# Nanobody variants against a DUF2147 protein

The target was a DUF2147 domain-containing protein from Oceanospirillales.

Target sequence: MIKHTDSVKAGLYCAFTSAVFSALMAPSSYGASGIDGLWDILDDTGTLDTTLHIYQRGDTHQFEGKAVILHRPQDQGAICSGCSGERYNQPIKGMIVLENMEKSPKRNAWYGRVLDPESGKTYSARLVSTNDNNALELCVYIATDRFCLSRQTWTRSKFTLPEG

Starting nanobody, numbered sequentially along the chain: QVQLQESGGGLVQAGDSLRLSCAASGRTSGLNSMGWFRQAPGKEREFVAASERTDLIADSVKGRFTISRNNAKNTVYLQMNSLKPEDTAVYYCVASAGSNQFRISSFENLVYWGQGTQVTVSS

All structures and effects on binding here were computed from a model of the interface, and none was measured.

## Around target F147 and E118

The first variant was I57T+V94I. Binder I57, in CDR2, had no steady partner, while V94, at the base of CDR3, lay against target F147. The modelled interaction got stronger, and this variant became the template, the best design so far and the basis for further swaps. T57 still had no partner and I94 kept the F147 contact. The larger side chain may have fitted the ring better, though neither swap was tried alone.

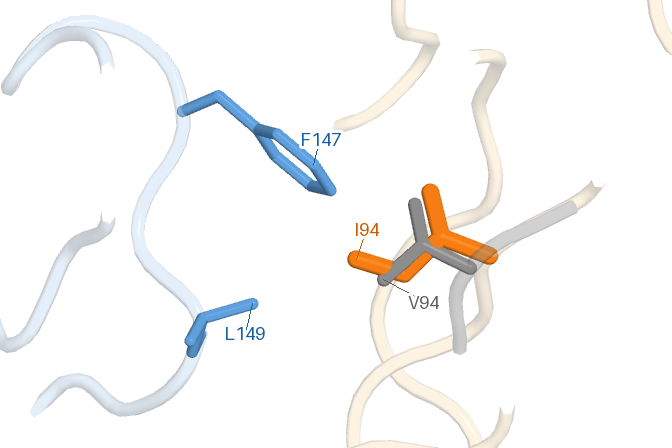
V94I beside target F147 and L149, with the old side chain in gray, the new one in orange and target residues in blue. Each close-up shows one of several predicted models, with close polar atoms joined by dashes; some don't hold up in repeat predictions, and the text doesn't count them.

T57Y+I104G changed that unengaged threonine and a CDR3 isoleucine resting on target T50, V97 and P117. A predicted gain made it the new template. Y57 formed a backbone hydrogen bond with target R146, and G104 formed one with target E118. Glycine may have let the loop settle differently, but the benefit could have come from either swap.

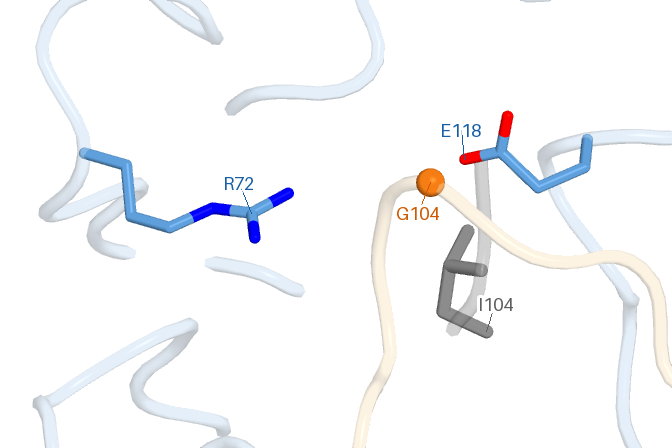
I104G near target R72 and E118, with the old binder laid onto the new pose.

## The middle of CDR3, and CDR1

F102Y+R103S+S106R altered three CDR3 residues. F102 had nestled against target I41, T50, V97 and P117, R103 had salt bridges to target D75 and E118, and S106 hydrogen-bonded to target D116. The modelled interaction weakened, so the template stayed. The pose shifted: Y102 touched target I41 and Q152, S103 had no steady partner, and R106 lay on target D43, near the like charge of R72. Lost salt bridges, repulsion and the displaced ring could all have contributed.

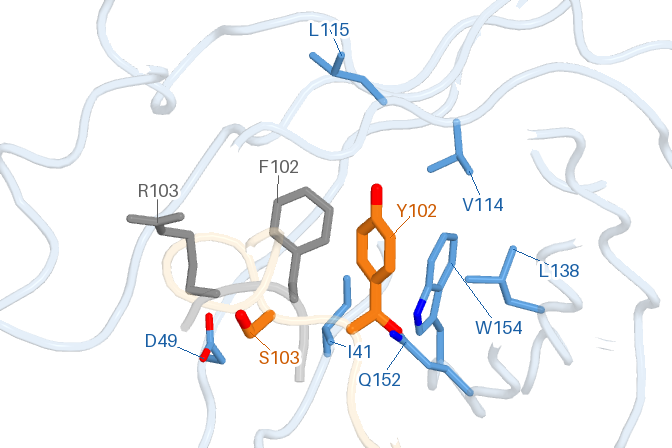
F102Y and R103S, with target residues including I41, D49 and Q152.

R103P replaced only the arginine, which besides its salt bridges made backbone hydrogen bonds with target D49 and R72. The predicted loss was large. Proline touched target T50, L70, I92 and P117 but kept none of those polar links. With no charge, no backbone NH and little flexibility, it probably suited this partly acidic site poorly.

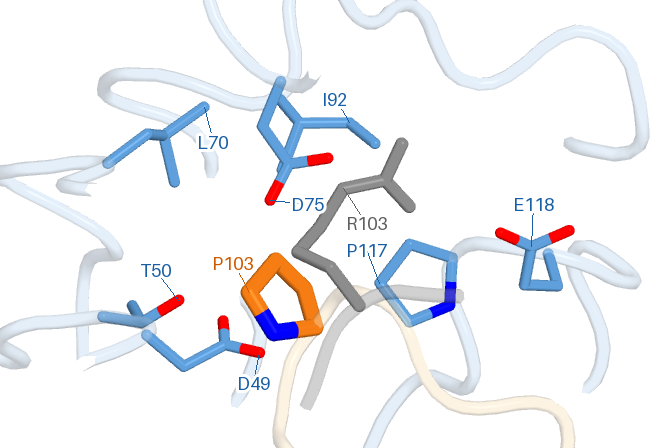
R103P among target residues including D49, L70, D75 and E118.

In CDR1, M34L swapped a methionine that only grazed target F147. Predicted binding was essentially unchanged, and the template kept M34. Leucine grazed the same ring, consistent with a conservative change at the interface's margin.

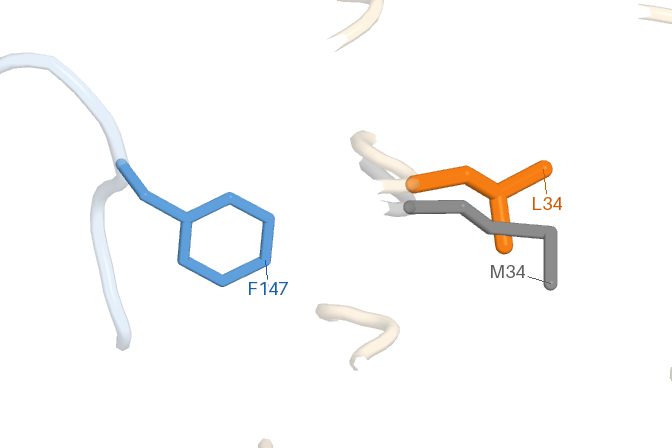
M34L beside target F147.

S105G removed a CDR3 side chain in faint contact with target D116 and E118. The modelled interaction got weaker. Glycine brushed target D49, T50 and P117 instead, while binder S96 lost its hold on target F147 and C148, and binder S99 its hydrogen bond to target D44. The serine's own contacts did not explain this, but a second consecutive glycine may have loosened the loop.

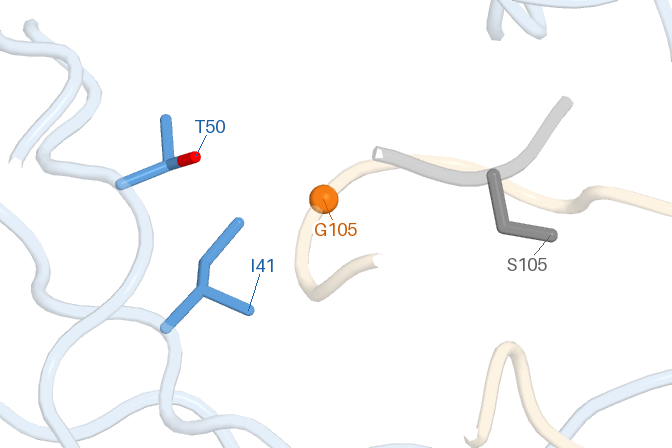
S105G near target I41 and T50, with the old binder laid onto the new pose.

## The target's C148–Q152 stretch

S96V+Q101G+F107I was spread along CDR3. S96 had touched target F147 and hydrogen-bonded to the C148 backbone. Q101 lay on target D43, with a backbone hydrogen bond to Q152, and F107 contacted target V114, D116, Y123, V140 and S150. This variant brought a predicted gain and became the template.

V96 packed against target F147 and L149, and I107 against Y123, V140 and L149, keeping the backbone bond to D116. G101 retained the Q152 bond and paired backbone to backbone with target L42, while neighboring binder N100 engaged target D43 and D44. Better nonpolar cover of L149 and a closer backbone approach were both plausible causes, and the swaps were not separated.

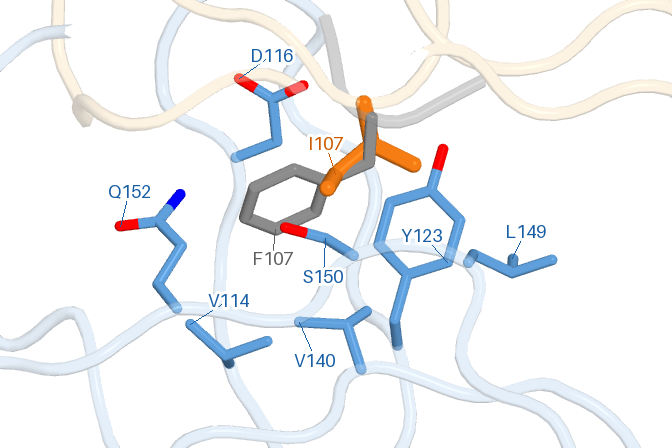
F107I among target residues including D116, Y123, V140 and L149.

N32R replaced a CDR1 asparagine that had no lasting target contact. The modelled interaction strengthened, and R32 joined the template. The arginine hydrogen-bonded to the backbone of target C148. Its reach probably supplied an anchor that outweighed the nearby positive charge of target R151.

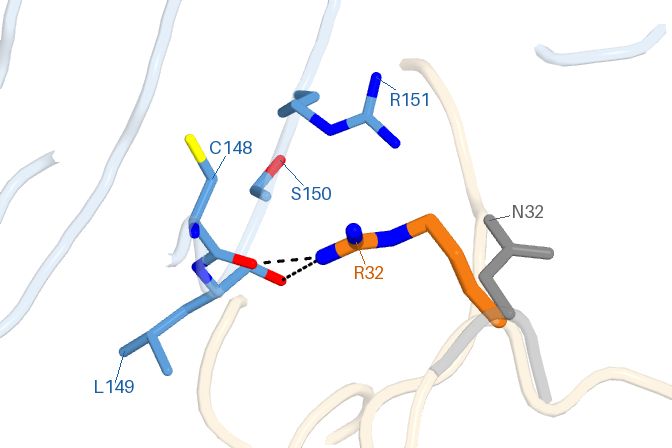
N32R beside target C148, L149, S150 and R151.

## CDR3 at target D44 and D75, and the CDR2 edge

S99P replaced a CDR3 serine hydrogen-bonded to target D44. A large predicted loss followed. Proline only skimmed target D44 and R151, and binder N100 lost its contacts with target D43 and D44. Removing the hydroxyl and constraining the backbone apparently undid the neighbor's interactions as well.

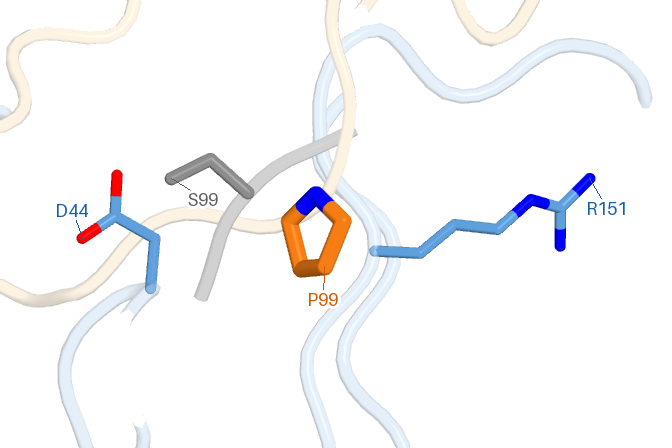
S99P near target D44 and R151.

I94V+R103F restored the original valine where isoleucine touched target F147, and replaced the arginine paired with target D75 and E118. The modelled interaction was weaker. V94 still touched F147. F103 kept the backbone bond to target D49 and lay against L70, D75, A78, I92 and P117, but could form no salt bridges. Lost charge pairing was a likely cause, although the valine might have contributed.

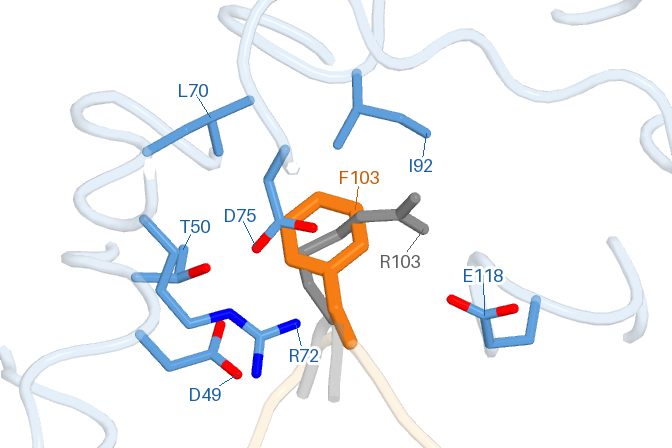
R103F among target residues including D49, L70, D75 and E118.

A97L+S99P+V111L changed binder A97, which grazed target L149, S99, which bonded to target D44, and V111, which packed on L149. Predicted binding fell sharply. L97 found no steady partner, L111 stayed on L149, and binder N100 again let go of target D43 and D44. The proline had done similar damage alone, so it could account for the result.

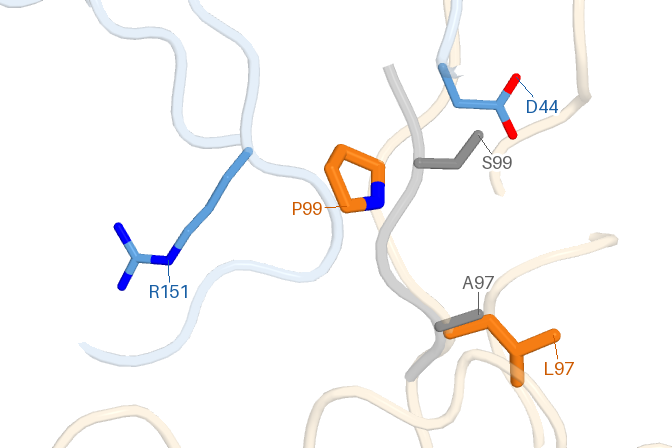
S99P and A97L, with target D44 and R151.

R103F+V111L combined swaps at the arginine bridging to target D75 and E118 and the valine on target L149. The modelled interaction became much weaker. F103 again traded salt bridges for packing, binder G104 lost a backbone bond to target D49, and L111 still touched L149. The contacts did not explain why this fared worse than I94V+R103F.

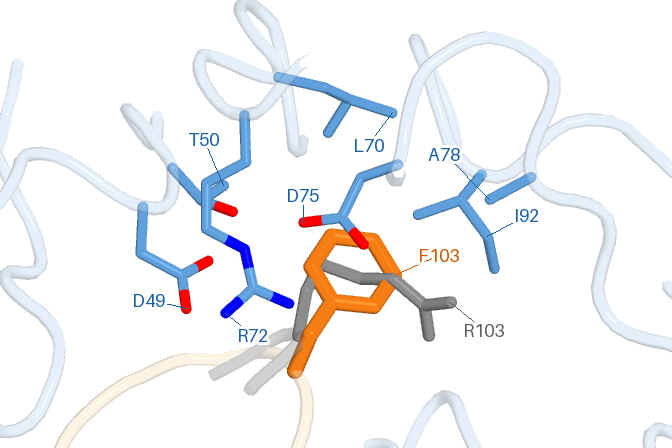
R103F among target residues including R72, D75, A78 and I92.

S99P+N100T+R103F replaced the serine and asparagine that hydrogen-bonded to target D44, along with the salt-bridging arginine. The result was a large predicted loss. P99 and T100 made only glancing contacts, F103 had no charge to offer, and binder G101 lost its pairing with target L42. Polar attachments had gone at both sites, leaving the threonine's own effect unclear.

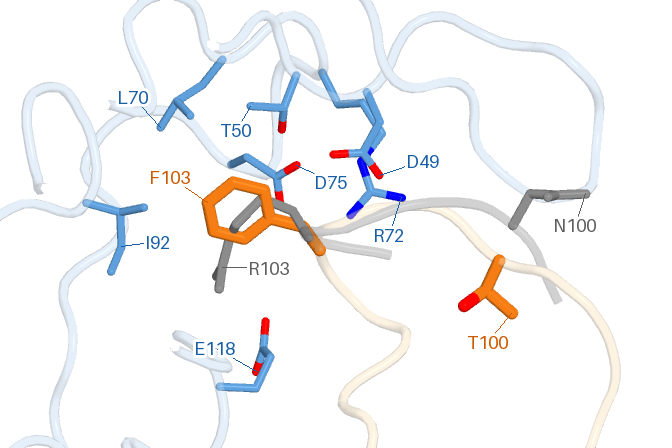
R103F and N100T, with target residues including D49, D75 and E118.

G101D added a side chain where the binder's backbone bonded to target L42 and Q152. The modelled interaction weakened. D101 lost those bonds and sat on target D43, close to D44 and D49, while binder S99 lost its D44 bond. Added bulk and a negative charge among aspartates probably disfavored a close approach.

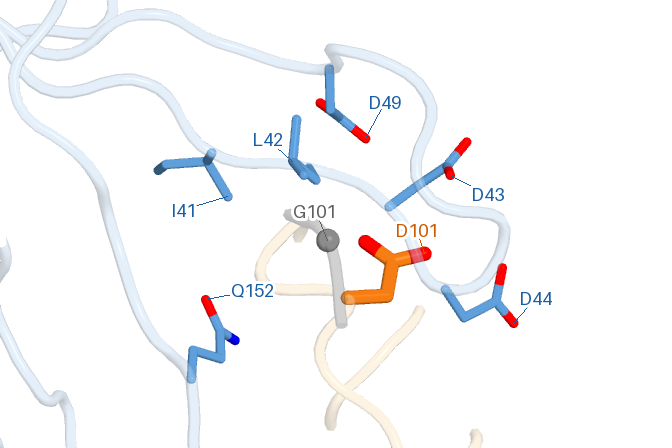
G101D beside target residues including L42, D43, D44 and D49.

L56I changed a CDR2 leucine that lightly touched target R146 and F147. The prediction hardly moved, and L56 was retained. Isoleucine brushed only R146, suggesting that the exact side-chain shape mattered little here.

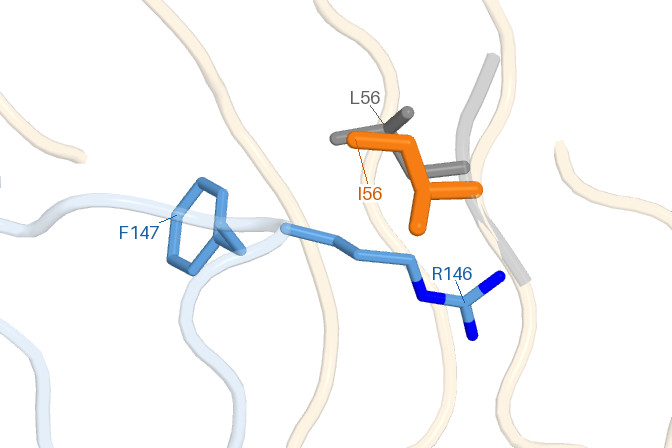
L56I near target R146 and F147.

R103F alone replaced the arginine that bridged to target D75 and E118. It gave a predicted loss. The ring packed on target L70, D75, A78, I92 and P117, which apparently did not make up for the salt bridges. This swap was therefore enough to explain the I94V+R103F result. The steeper drop with R103F+V111L suggested that L111 added a cost, at least in that pairing.

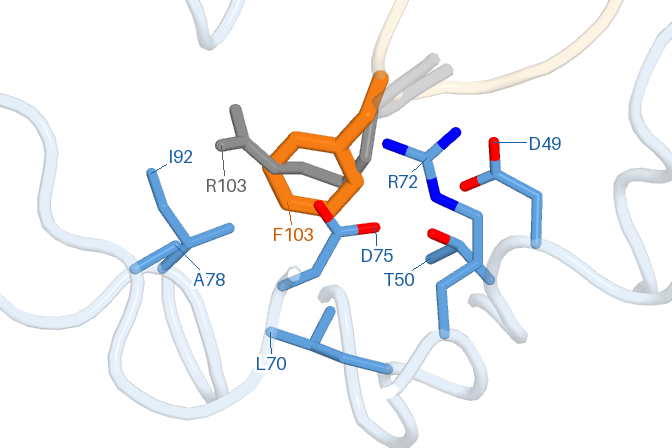
R103F among target residues including D49, L70, D75 and I92.

## The whole interface

The best design was the template produced by N32R. It carried N32R+I57Y+V94I+S96V+Q101G+I104G+F107I, and its modelled interaction was much stronger than the start's, with a confidently predicted interface.

Final nanobody: QVQLQESGGGLVQAGDSLRLSCAASGRTSGLRSMGWFRQAPGKEREFVAASERTDLYADSVKGRFTISRNNAKNTVYLQMNSLKPEDTAVYYCIAVAGSNGFRGSSIENLVYWGQGTQVTVSS

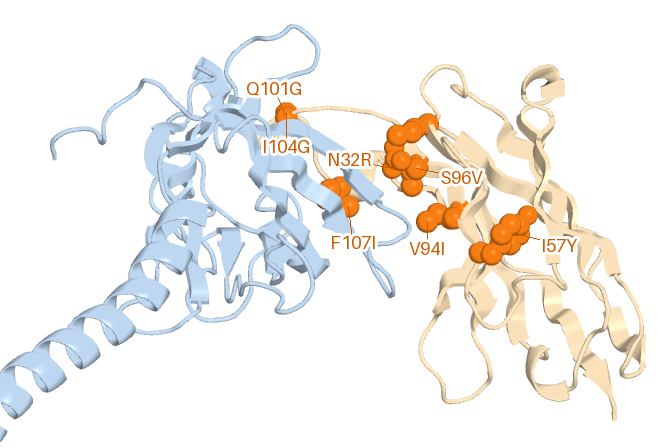
The final complex, with the target in pale blue, the binder in pale orange and side chains that differ from the start as orange spheres.

The predictions favored nonpolar cover for target F147 and L149, supplied by binder F37, F47, I94, V96, I107 and V111, with binder F102 against target I41, V97 and P117. Beside that patch, they favored the long reach of binder R32 to the target C148 backbone.

At the target's acidic residues, they favored polar partners: binder S99 and N100 for D44, and a positively charged R103 for D75 and E118. The best design also had backbone-bonding glycines at binder positions 101 and 104, though both arrived with other swaps. Its salt bridges from binder E52, D59 and E108 to target R151, R146 and K121 went untested.

The predictions argued against proline at binder 99 or 103, phenylalanine at 103, aspartate at 101, glycine at 105 and, less certainly, leucine at 111. Conservative swaps at binder 34 and 56 made little predicted difference.